The target was a four-helix bundle protein from Bacillaceae.

Target sequence: MNFTKKGDDGTMANFRNEQAYILAIEVVQDIYRIIGIVPENERSLVDQGVRAINSVILNIAEGFGQIYRGKRVNNLNDALASAMEVMAFLDILLQIGYLNQEEYRSINYKLYRISKRLRDLNNQEIERLVNGEKYTALIGKK

Starting minibinder sequence: MKEVIESFIKSLKDYKKLKKYFSKEYPKGSPDYKESQKIVKKNEKNVLKQFGLDLEEYEKEVKS

Here is the predicted structure of the unmutated complex.
Amino acid sequence: MNFTKKGDDGTMANFRNEQAYILAIEVVQDIYRIIGIVPENERSLVDQGVRAINSVILNIAEGFGQIYRGKRVNNLNDALASAMEVMAFLDILLQIGYLNQEEYRSINYKLYRISKRLRDLNNQEIERLVNGEKYTALIGKK
Amino acid sequence: MKEVIESFIKSLKDYKKLKKYFSKEYPKGSPDYKESQKIVKKNEKNVLKQFGLDLEEYEKEVKS
């Protein structure tokens, strides 16, 4: 079953087909694998990274649920900022020895793809907004 | 390199359009104007950071 961009105006099913969301779920899996090797006394660092990746996911879903396109633009901006926070979290894990270089590069590249996709989506939403499409299709017909 | 620069220029054009849109939509100093300026600043910051990330990825590809 292929849930494409046909319903890109914010239904719950539509966000699950969004490539940035799919990649972010993969990054959650990557982060949980790392958690198993982080000592108990350093769990606050891991918690911050988990909150950042969760914020990416939640902002994408929330953006797809927005009635007002300006609010969707804000959600996608927040998701972008959170993706960059996850990159910083990975830099820290690499520096203190909880990631090897190969795993770091793999996960960081997923985040780069997330950021590129979110930028592209947000640019599309900005274009729609400035051309007068103030409402997403969730409001329905005019 | 061409694609990196083009992506950045496109994002800058979209940022300028968004800034202009909000300036027309809301009275300066209103609560809606203040909120819109937070969105604009956040978008600008993200655009600049994305350009840096794009350059880093381009350099990795050229050197590999």

All structures and binding outcomes described here were computed, and none was measured.

The first mutant carried I9E, in helix 1 of the binder, where I9 made no lasting contact with the target. With I9E, the binder was predicted to rank above the starting design. E9 also stayed clear of the target, although binder D14 now packed against target E127. The contacts do not readily explain the gain, but glutamate may suit a position outside the interface better than a hydrophobic residue does. This mutant became the baseline.

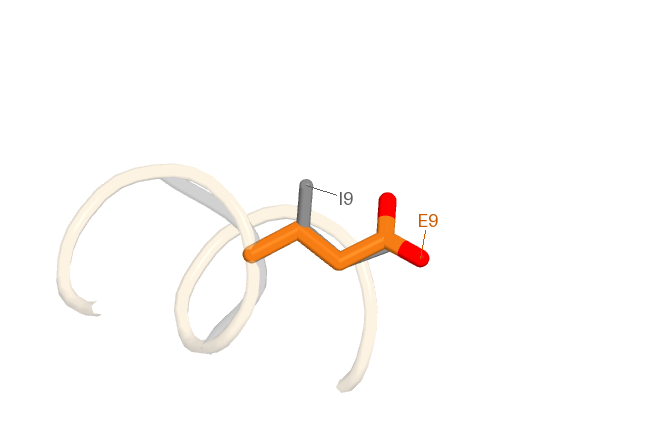
The I9E site, with the old side chain in gray and the new in orange; target residues, blue in other close-ups, are too distant to appear. Here and below, any dashes link polar atoms that lie close in one sampled model; a bond that most other predictions lack is treated as absent in the text.

K60I+K63N altered the end of helix 2, where K60 only grazed target N108 and K63 had no regular partner. Predicted binding improved after the pair of substitutions. I60 rested against target R105, and binder E57 gained a salt bridge to the same arginine, while N63 remained free. Binder K42 lost its packing with target D78, and binder N43 its hydrogen bond to target R119. Removing a positive charge near R105 may have helped, but neither substitution was tested alone. Both joined I9E in the baseline.

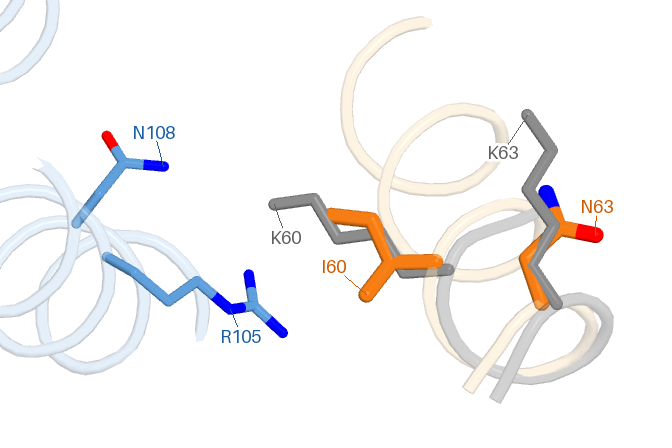
K60I+K63N, with target R105 and N108.

K17Q replaced a helix 1 lysine that formed a salt bridge with target E127 and lay against target V130. With K17Q in place, the binder was predicted to fall far short of the baseline, which was retained. Q17 lacked the salt bridge and scarcely reached V130. Binder D14 and Y15 picked up contacts with target I126, but helix 2 lost hydrogen bonds and packing at target N77. The lysine's charge and length probably helped to seat the whole binder.

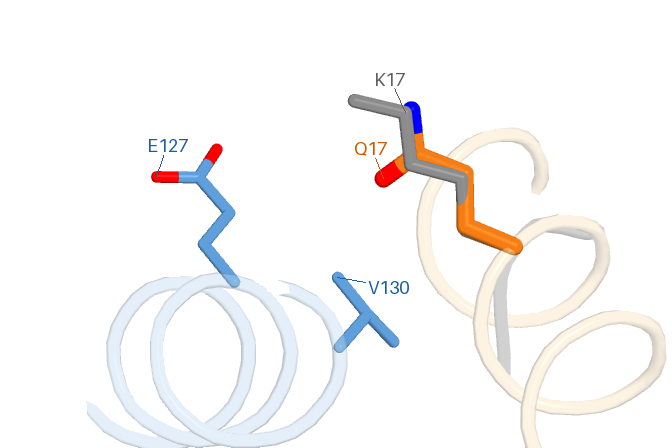
K17Q, with target E127 and V130.

K17F put an aromatic ring in place of the same lysine, the partner of target E127 and V130. With K17F, predicted binding ranked far below that of the baseline. The binder could not be placed reliably on the target, so new contacts could not be assigned. Hydrophobic bulk was apparently no replacement for the charge pair.

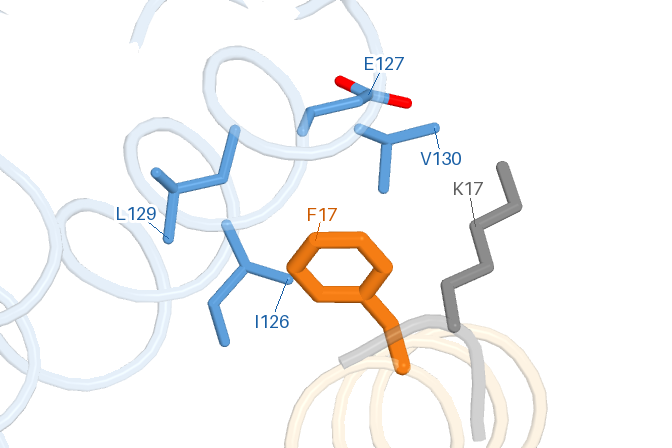
K17F, with target I126, E127, L129 and V130.

Y21F+L53I changed both helices. Y21 had leaned on target L129 and V130, and L53 on target M84, M87 and Y112. Computed binding was greatly reduced after these substitutions. Both new residues kept those partners, and F21 also reached target K134. However, binder F22 left target L129, and binder D54 lost its hydrogen bond to target Y112. The missing hydroxyl or the different branching of isoleucine may have shifted the fit, though their effects could not be separated.

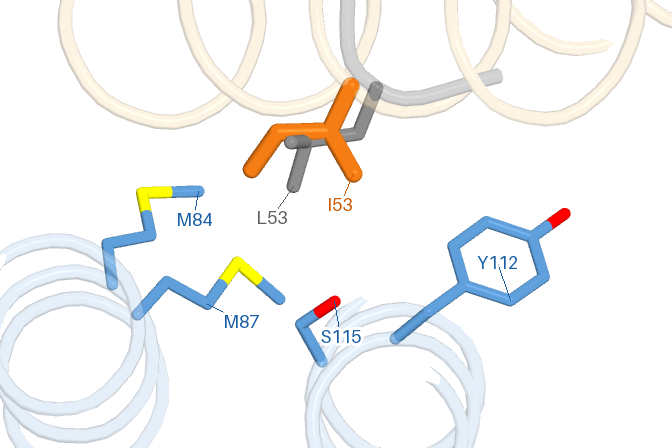
L53I, with target M84, M87, Y112 and S115.

L53V shortened the helix 2 leucine that sat among target M84, M87 and Y112. With L53V in place, the modelled binder underperformed the baseline by a wide margin. No dependable binding orientation emerged. Valine, like isoleucine, branches next to the backbone and favors helices less than leucine does, so both mutants at this position were consistent with a need for leucine's shape on this hydrophobic patch.

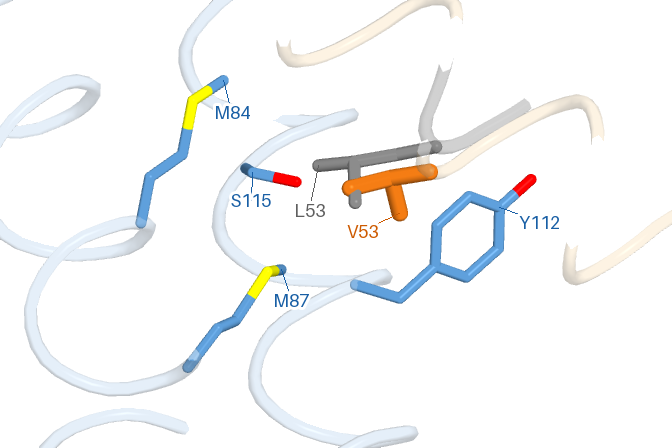
L53V, with target M84, M87, Y112 and S115.

K49L exchanged a helix 2 lysine that lay against target M84. With K49L, the binder was expected to rank below the baseline. L49 still touched M84, and the contacts offered no explanation. Lysine may already have supplied enough nonpolar surface through its stem while leaving its charged tip in water.

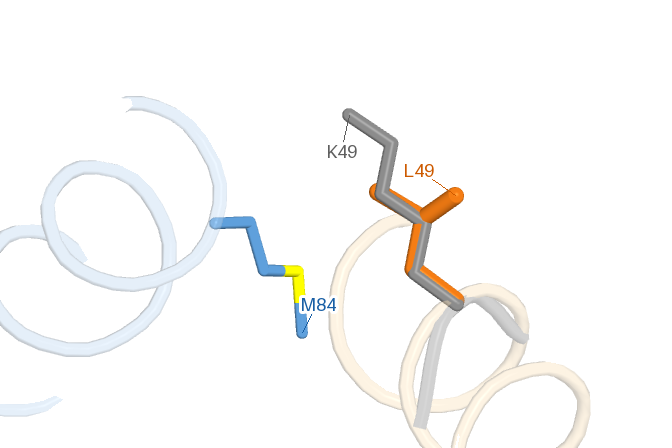
K49L, with target M84.

K17H substituted histidine for the lysine that paired with target E127 and contacted V130. Predicted binding dropped sharply after K17H. H17 still met V130 but formed no salt bridge, and binder F22 and I39 lost interactions with target L129 and N77, respectively. Histidine is shorter than lysine and mostly neutral. Together with K17Q and K17F, this suggested that the position needed a positive charge within reach of E127.

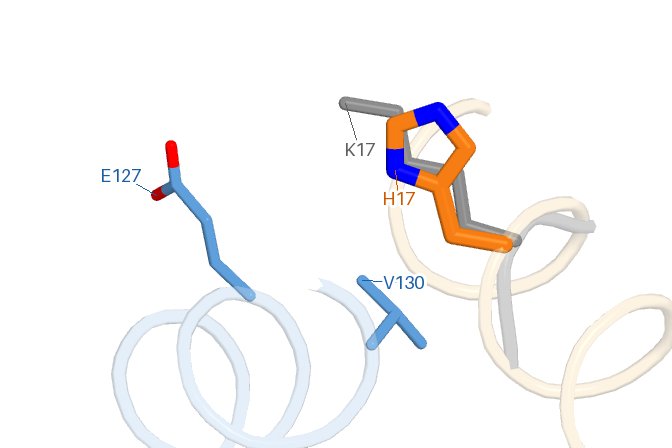
K17H, with target E127 and V130.

E57P replaced a helix 2 glutamate that bridged to target R105 and packed against target Y109 and Y112. With E57P in place, the binder was computed to perform far worse than the baseline. Its position on the target was uncertain. Proline removed both the charge and a backbone hydrogen bond donor, and probably distorted the helix.

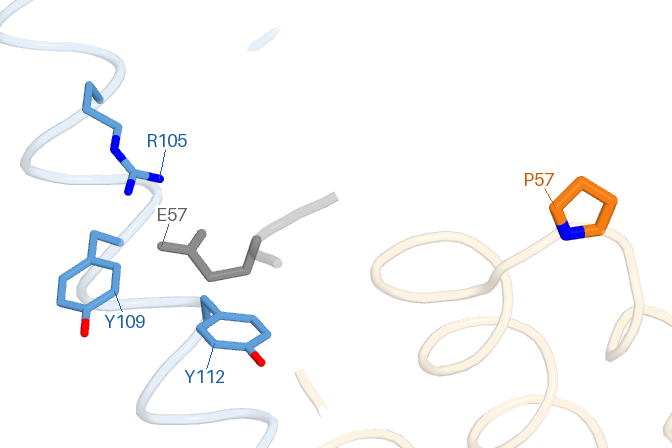
E57P laid onto the baseline pose, with target R105, Y109 and Y112.

E57Q converted the same glutamate, next to target R105, Y109 and Y112, into a neutral amide. With E57Q, the binder ranked below the baseline in predicted binding. Q57 stayed against the tyrosines, but the salt bridge was gone, as were the packing of binder I60 on R105 and the hydrogen bond from binder K42 to target N74. Because glutamine preserves size and suits a helix, the comparison pointed to a role for the charge, with proline imposing a further structural cost.

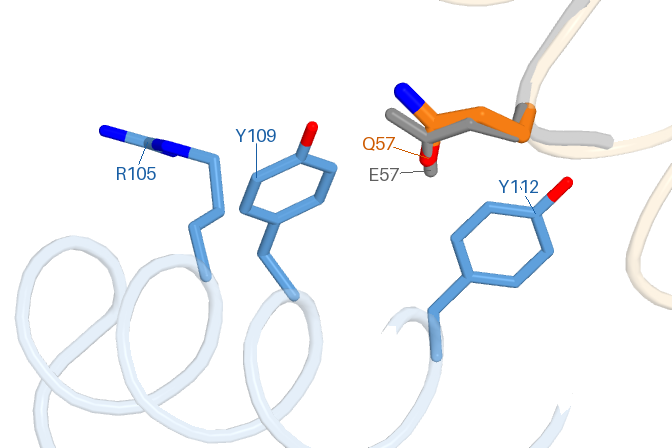
E57Q, with target R105, Y109 and Y112.

Q50E introduced a charge at a helix 2 glutamine that hydrogen-bonded to target S115 and nestled against S115, K116 and R119. Modelled binding after Q50E was much weaker than that of the baseline. No well-defined complex was obtained. Despite the basic residues nearby, a carboxylate may have been costly to shield from water, and it could not donate a hydrogen bond as the amide could.

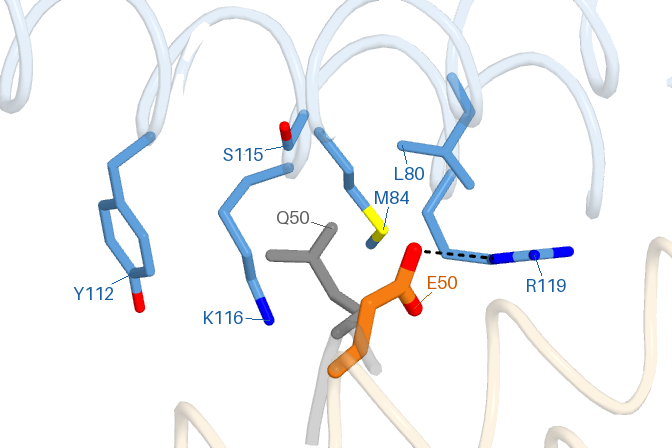
Q50E, with target residues including S115, K116 and R119.

K42R replaced a helix 2 lysine that hydrogen-bonded to target N74, touched N77 and formed a salt bridge with D78. With K42R in place, the binder was predicted to trail the baseline by a large margin. R42 kept the salt bridge and the N77 contact but not the bond to N74, and binder D54 no longer packed against target Y112. Charge alone seemed insufficient, perhaps because the broad guanidinium group fitted less well than lysine's compact tip.

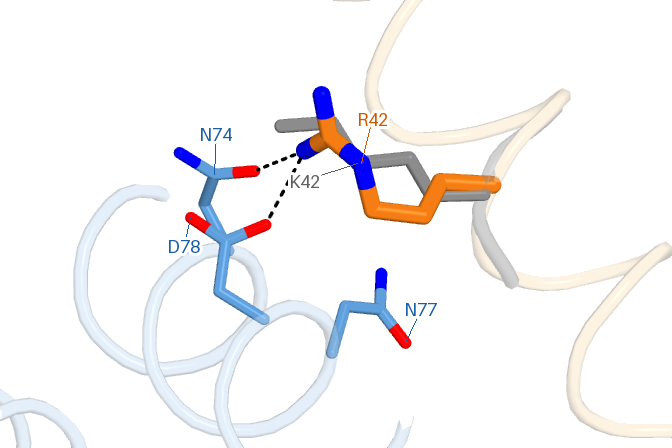
K42R, with target N74, N77 and D78.

K17Q+Q50M changed both the lysine paired with target E127 and the glutamine bonded to target S115. Computed binding fell steeply after the combined substitutions. Q17 only brushed target V130. M50 kept the glutamine's neighbors and extended to target M84 and Y112, but made no hydrogen bond. K17Q alone had already caused a large predicted loss, so the result showed only that Q50M did not rescue it.

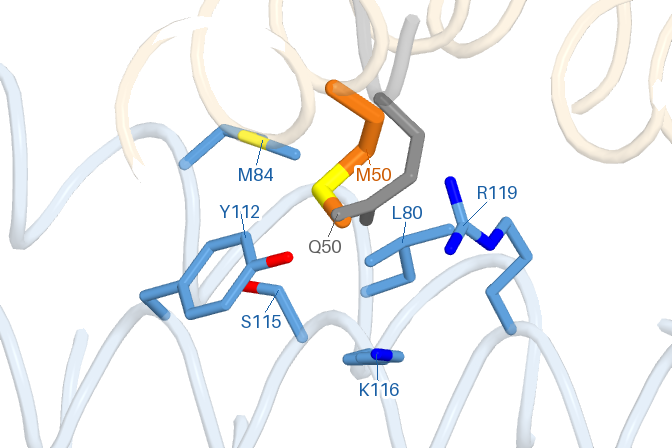
Q50M, with target residues including M84, Y112, S115, K116 and R119.

V47R+Q50D altered adjacent turns of helix 2. V47 had been in marginal contact with target R119, and Q50 had engaged target S115, K116 and R119. With V47R+Q50D in place, the binder heavily underperformed the baseline in the prediction. The complex was too uncertain for contacts to be read. Aspartate may have shared the drawbacks of glutamate, or R47 may have been repelled by R119, but neither effect was isolated.

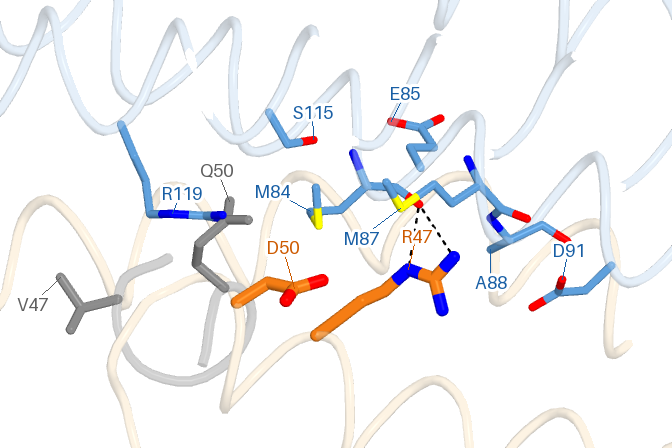
V47R+Q50D, with target M84, E85, M87, A88, D91, S115 and R119.

I60R placed a positive charge where isoleucine had rested on target R105. With I60R, the binder was predicted to rank far below the baseline. R60 left R105 and merely skimmed target Y109. Binder E57 lost its salt bridge to R105, and binder K42 its hydrogen bond to target N74. Repulsion between the arginines was a plausible cause, in keeping with the absence of that bridge when position 60 held lysine.

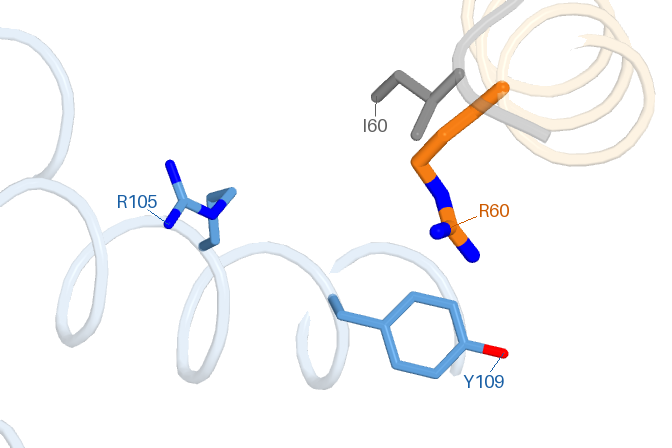
I60R, with target R105 and Y109.

D14H+Q50W replaced a helix 1 aspartate that touched target N123 and the like-charged E127, along with the glutamine bonded to target S115. Predicted binding was strongly reduced after D14H+Q50W. H14 hydrogen-bonded to E127 and reached target I126. W50 contacted target M84 and R119 but not S115, and binder D54 lost its salt bridge to target K116. The bulky tryptophan may have displaced helix 2, although a contribution from D14H could not be excluded.

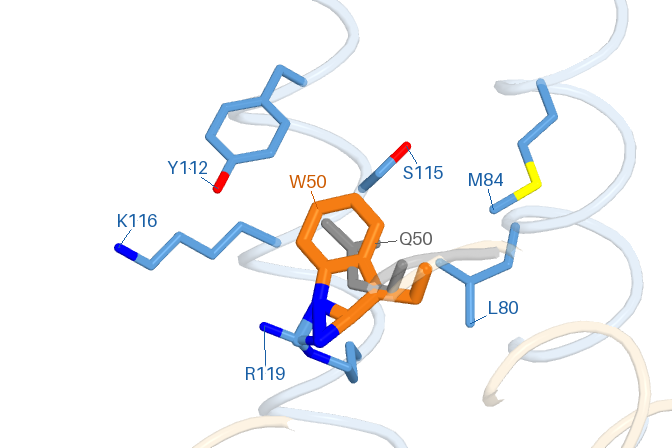
Q50W, with target residues including M84, S115, K116 and R119.

The best design overall was I9E+K60I+K63N. It was predicted to bind far better than the starting design, and its interface was modelled with confidence.

Final sequence: MKEVIESFEKSLKDYKKLKKYFSKEYPKGSPDYKESQKIVKKNEKNVLKQFGLDLEEYEIEVNS

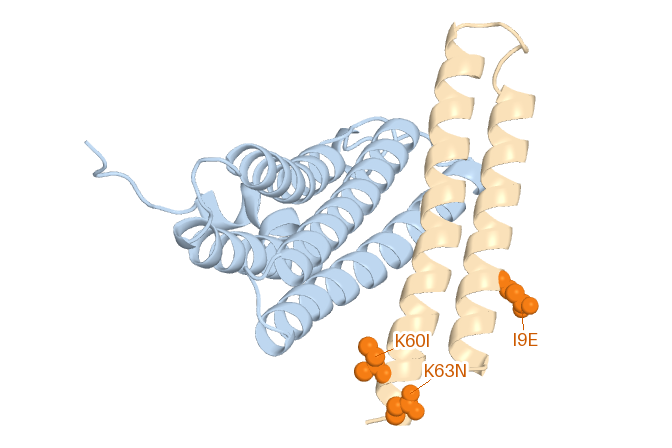
The final complex, with the target in pale blue, the binder in pale orange and the side chains of I9E+K60I+K63N as orange spheres.

On binder helix 1, the predictions favored lysine at 17 to reach target E127, and glutamate over isoleucine at 9, outside the interface. On helix 2, they favored lysine at 42 for target N74 and D78, lysine over leucine at 49, glutamine at 50 for target S115, and leucine at 53 for the target's M84, M87 and Y112 patch. Target R105 was best served by glutamate at 57 alongside a nonpolar isoleucine at 60.

Other modelled contacts were not tested individually. Binder L18, Y21 and F22 covered target I126, L129 and V130, and binder K10, E25 and D54 formed salt bridges with target E127, K134 and K116, respectively. The predictions argued against neutralizing position 17 or 57, making 50 acidic, placing arginine at 60 or putting proline at 57. Even the conservative substitutions K42R and L53V were strongly disfavored, suggesting that this target selects for side-chain shape as well as for charge and hydrophobicity.